Nanobody mutants against a Streptomyces SDR family oxidoreductase

Our target was an SDR family oxidoreductase from Streptomyces.

This was its sequence: MRRLDGKVALVSGTAGDHGRAVALRFAAEGALVVGGDLLHEEAVETQRLIAREGGIALTAGPLGVTDEGSLHRWVEDAVDAFGGIDIVYANTGAVRFGSVDGRPDCGFALRAEQKSVWLTAHAAWSHLVRSRGCILTDSWRRGVIELTWHIAVEGAPHGIRANSVGPGVLDAAVYLASDEASHISGTHLVVDGGRSAVTPGAAH

And this was the starting nanobody: QLQLVESGGGLVQAGGSLRLSCTASGSPNSMGWFRQGPGKEREFVAVINTSNGKTYYVDSVKGRFTISRDNAKNTLYLQMNSLKSEDTAVYYCAAILGGEPRPRYWGKGTRVTVSS

Every structure and every effect on binding you will hear about was predicted by computer, and none was measured.

We began with I to S at position 96 of the binder, where isoleucine rested against F82 in a target helix. Predicted binding was sharply reduced, and the mutant could not be placed reliably on the target. Serine was probably too small and polar to cover a phenylalanine ring.

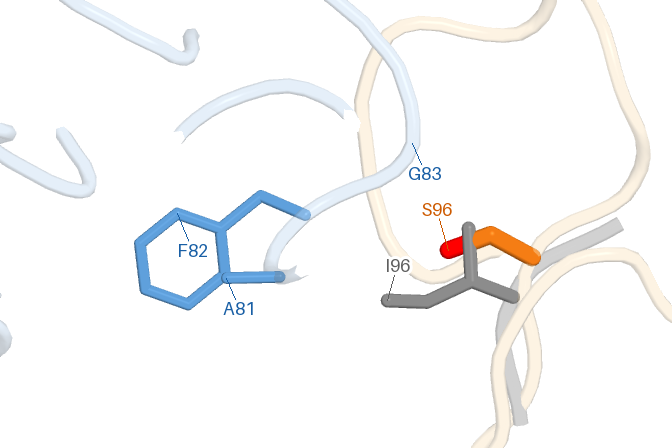
I to S at position 96, with the old side chain gray, the new one orange, and target A81, F82 and G83 blue. Each close-up shows one of several predicted models, with close polar atoms joined by dashes; the text follows the consensus of the predictions, so the two can differ.

Next came Y to H at position 56. The tyrosine lay against target L58, A60, D77, D80 and A81, and hydrogen bonded to both aspartates. This replacement was predicted to diminish binding greatly. No dependable complex emerged, perhaps because histidine could not match tyrosine's combination of nonpolar surface and a far-reaching hydroxyl.

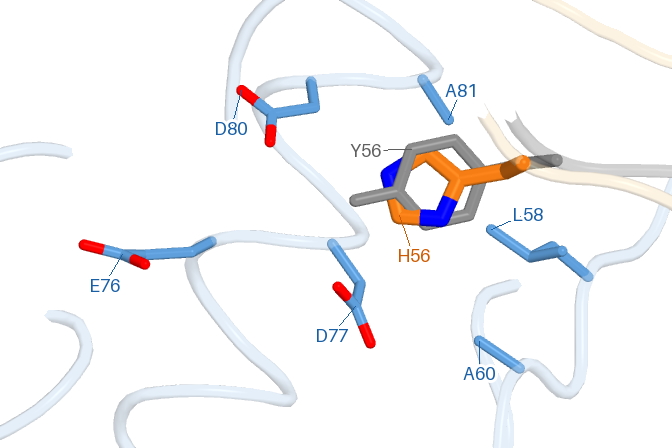
Y to H at position 56, among target L58, A60, D77, D80 and A81.

With N to H at position 52, we changed an asparagine that only grazed target D80. Predicted binding was improved, and this mutant became the running best. The histidine hydrogen bonded to D80, which suggested that its extra reach closed a gap to the acidic face of that helix.

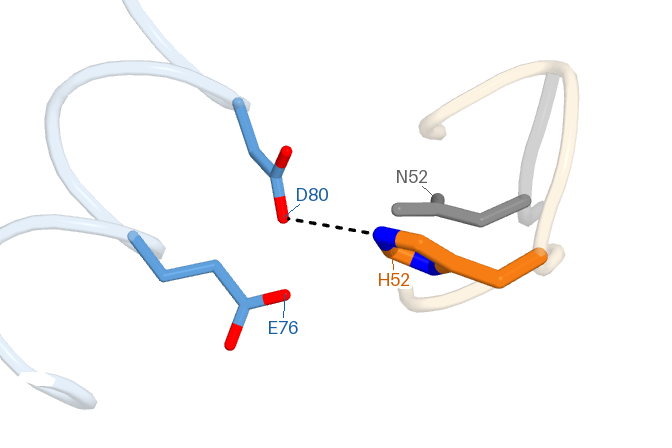
N to H at position 52, near target E76 and D80.

Then came H to S at position 52, replacing the histidine that bonded to target D80. Predicted binding was reduced, so histidine stayed. Serine made no lasting contact with the target. It can donate a hydrogen bond, but was presumably too short to deliver one here.

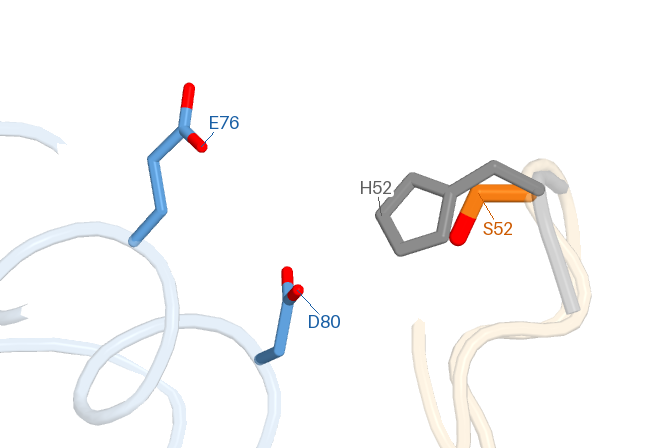
H to S at position 52, near target E76 and D80.

The next mutant carried P to F at position 103, where proline just brushed target L32. It was predicted to diminish binding. Phenylalanine settled against target L32 and F82, and binder H52 gained packing with target D80. However, binder N49 lost its hydrogen bond to that aspartate, and binder P101 left target V8. The larger ring may have made its contacts at its neighbours' expense.

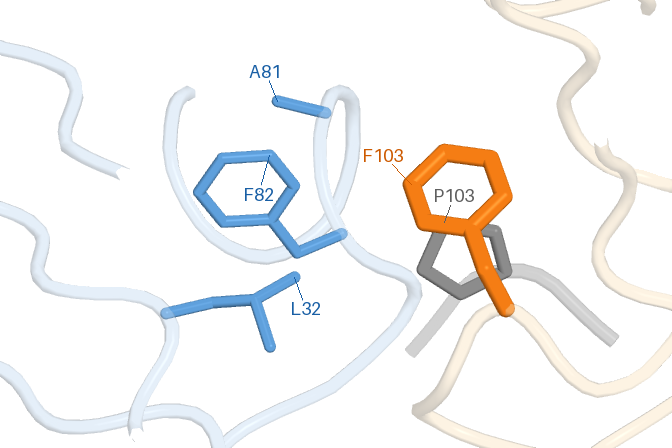
P to F at position 103, beside target L32, A81 and F82.

We turned to R to Q at position 102. The arginine lay against target G6, hydrogen bonded to its backbone and formed a salt bridge with target D86, though it sat near the target's positive K7. Its own backbone bonded to that of target F82. Predicted binding was greatly reduced, and the mutant's placement was uncertain. A shorter, neutral glutamine probably could not hold those target loops in the same way.

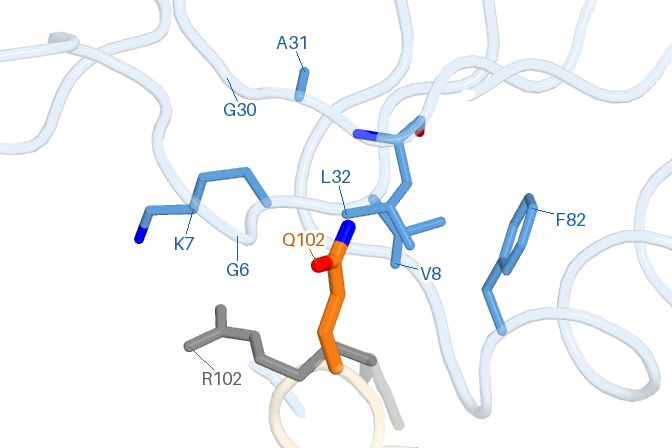
R to Q at position 102, overlaid on the earlier pose, with target G6, K7, V8 and F82.

What about N to W at position 49, where asparagine touched target D80 and hydrogen bonded to it? Here predicted binding was steeply reduced. There was no trustworthy arrangement to inspect, but a bulky, rigid indole likely fitted poorly in this polar spot.

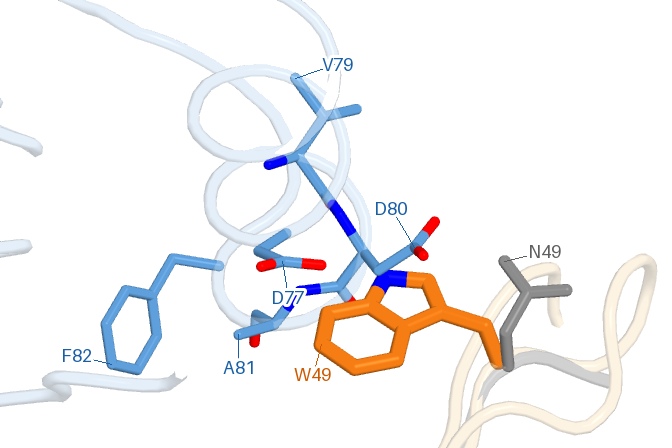
N to W at position 49, overlaid on the earlier pose, with target D77, D80 and A81.

Nearby, V to N at position 47 replaced a valine nestled against target A81. The replacement was predicted to diminish binding severely, and left the complex ill defined. Alanine's methyl group offers an amide no hydrogen bonds, so burying asparagine there was plausibly costly.

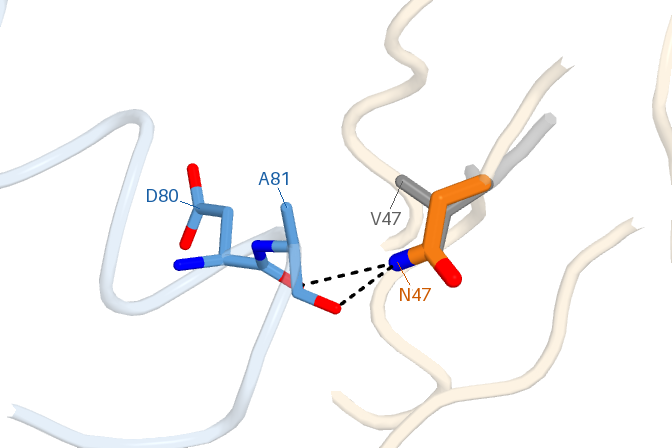
V to N at position 47, facing target D80 and A81.

Next was Y to D at position 56. In the running best, this tyrosine covered target L58, A60, D77 and D80, with hydrogen bonds to the aspartates. Predicted binding was heavily reduced, and no convincing placement was found. Aspartate removed the ring and brought a negative charge toward an acidic patch, and both changes probably hurt.

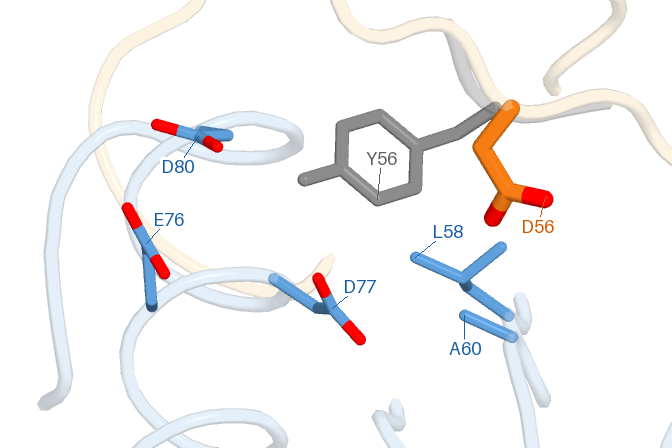
Y to D at position 56, overlaid on the earlier pose, with target L58, A60, D77 and D80.

With H to K at position 52, we again replaced the histidine that hydrogen bonded to target D80. Predicted binding was essentially unchanged, and the running best kept histidine. Lysine formed salt bridges with target E76 and D80, while binder P101 picked up target S131. Those gains may have been offset by the cost of ordering a flexible side chain and stripping water from its charge.

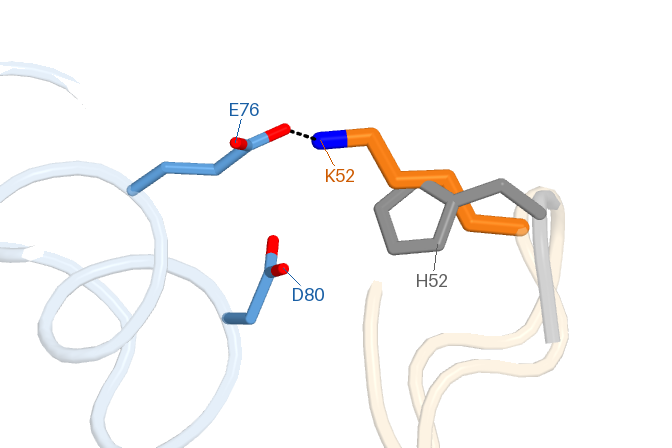
H to K at position 52, near target E76 and D80.

Another mutant had Y to T at position 56, exchanging the ring that spanned target L58, A60, D77 and D80. Predicted binding was reduced. Of those partners, threonine kept only L58. Binder F34, F44 and V47 gained contacts with target F82, A81 and D80, respectively, but F34 left target I56, and binder S30 lost its hydrogen bond and N49 its packing at target D80. The interface seemed to shift without making up for the tyrosine.

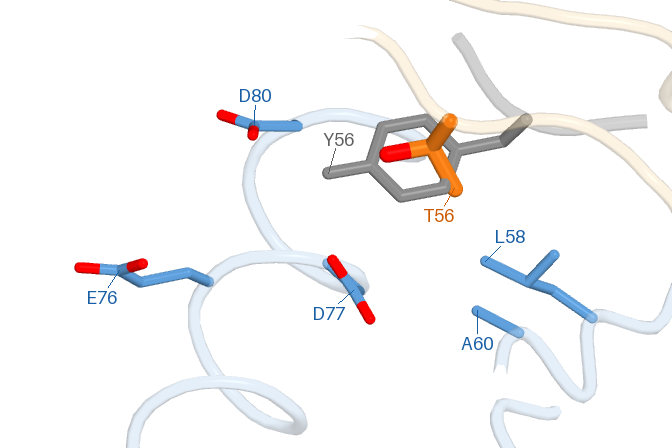
Y to T at position 56, among target L58, A60, D77 and D80.

We moved to E to Y at position 100, where glutamate only skimmed target F82 and G83. This was predicted to boost binding, so Y100 joined H52 in the running best. The tyrosine met the same residues just as lightly, and the contacts did not explain the gain.

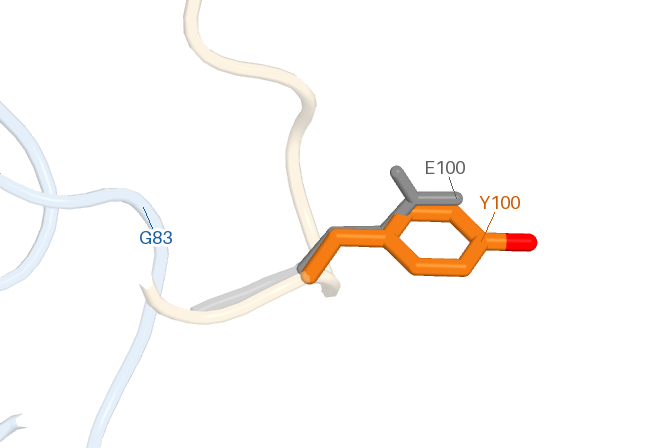
E to Y at position 100, near target G83.

Then came I to W at position 96, replacing the isoleucine that leaned on target F82. Predicted binding was strongly reduced, with no reliable fit to the target. Taken with the serine mutant, this suggested a site that needed a hydrophobic side chain of moderate size.

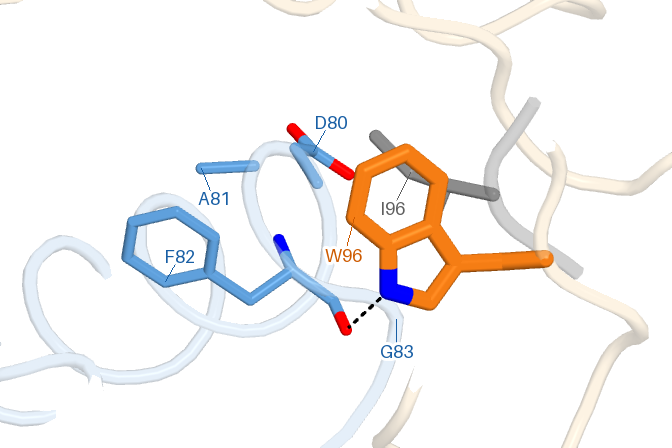
I to W at position 96, beside target D80, A81, F82 and G83.

In S to K at position 30, the outgoing serine had hydrogen bonded to the backbone of target D80. The replacement was predicted to diminish binding drastically. The binder's position became doubtful, perhaps because a long, charged lysine could not stand in for a small hydroxyl so close to the helix.

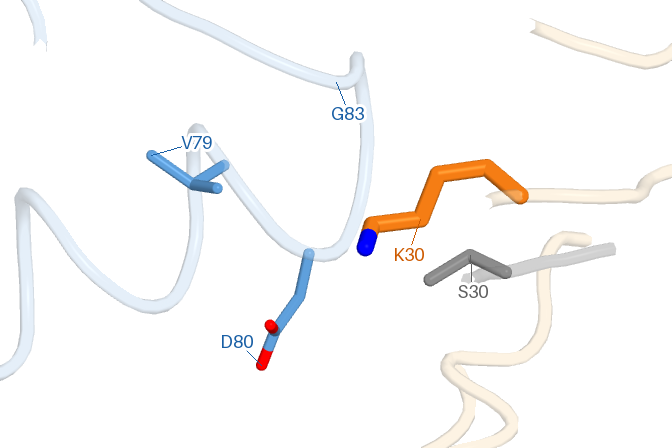
S to K at position 30, beside target V79, D80 and G83.

Next, G to E at position 98 changed a glycine that had only faint contact with target G83. Predicted binding was improved, and the running best now carried E98 as well. Glutamate lay against target V79, so the benefit may have come from reaching a surface that glycine could not.

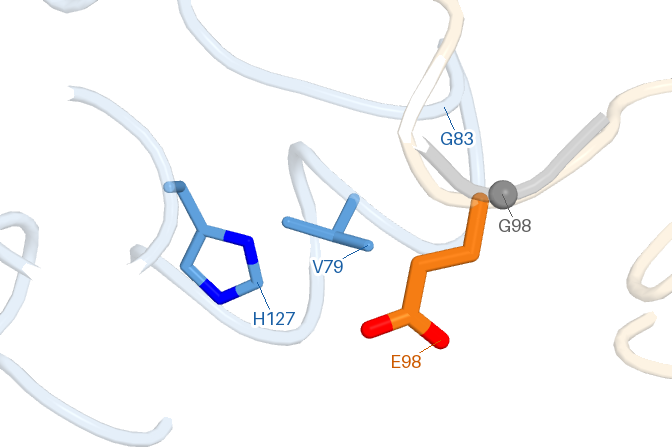
G to E at position 98, near target V79, G83 and H127.

In the same loop we had P to M at position 101, where proline was tucked against target V8, G84 and D86. Predicted binding was greatly reduced. Methionine found no stable partner. Although binder E41 gained contact with target G54, binder F44 left target L58, binder E98 left target V79, and binder G99 lost its backbone hydrogen bond to target G83. Proline's rigid ring had probably been shaping the loop.

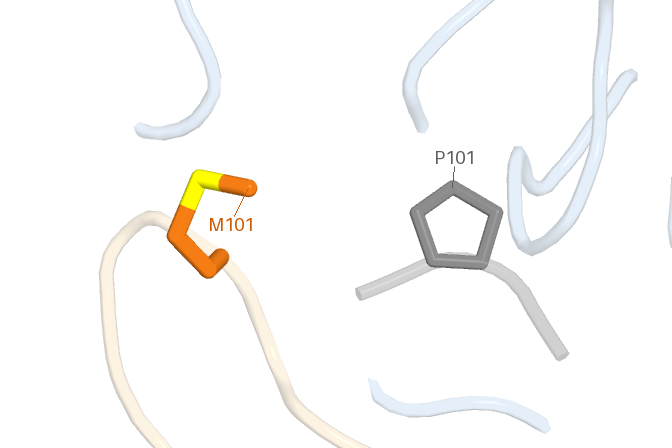
P to M at position 101, with the old binder overlaid on the new pose and no target residue close enough to draw.

With N to K at position 49, we returned to the asparagine that touched and hydrogen bonded to target D80. Predicted binding stayed about the same, and asparagine was retained. Lysine kept the packing and formed a salt bridge with D80, but binder H52 lost its hydrogen bond there, and binder E98 came near that like charge. The gains and losses apparently cancelled.

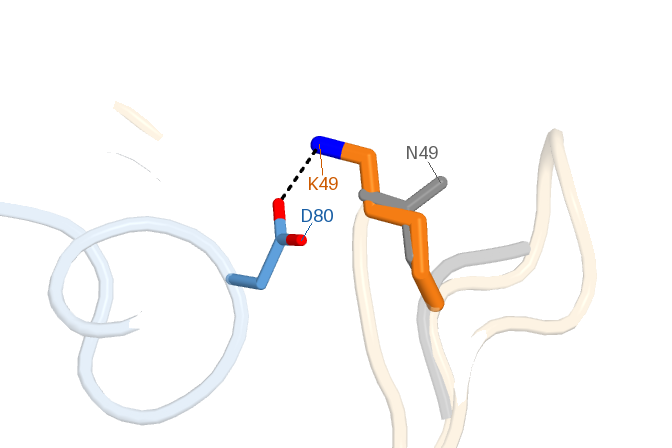
N to K at position 49, facing target D80.

The best design overall therefore combined N to H at position 52, G to E at position 98 and E to Y at position 100. Its predicted binding was greatly improved over the start, and its interface was modelled with confidence.

This was its sequence: QLQLVESGGGLVQAGGSLRLSCTASGSPNSMGWFRQGPGKEREFVAVINTSHGKTYYVDSVKGRFTISRDNAKNTLYLQMNSLKSEDTAVYYCAAILEGYPRPRYWGKGTRVTVSS

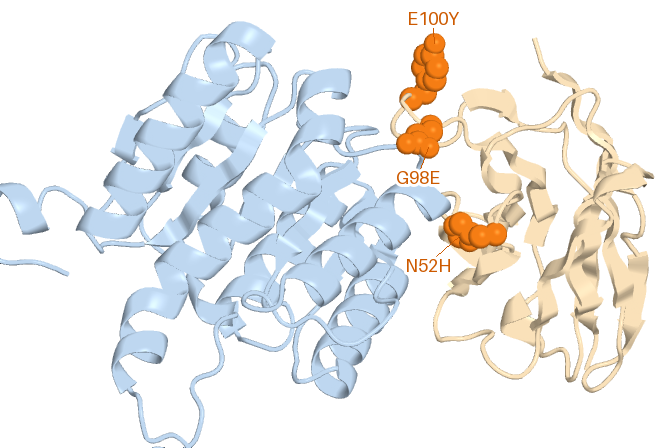
The whole final complex, with the target pale blue, the binder pale orange, and the side chains that differ from the start as orange spheres.

So what did this target want from a binder? Along its acidic helix, the predictions favored hydrogen bond donors gathered around D80. On the binder, that meant a small serine at 30, asparagine at 49, histidine at 52, and tyrosine at 56, which also reached target D77, L58 and A60. Lysine served about equally at 49 or 52, so extra salt bridges brought no predicted advantage.

Against target A81 and F82, the predictions favored modest hydrophobic side chains, binder V47 and I96. In the binder's adjoining loop, they favored glutamate at 98 to reach target V79, tyrosine at 100 for reasons that remained unclear, proline at 101 and 103, and arginine at 102 beside target G6. They argued against bulky replacements at 30, 49 or 96, polar ones at 47 or 96, and giving up the binder's Y56, P101 or R102.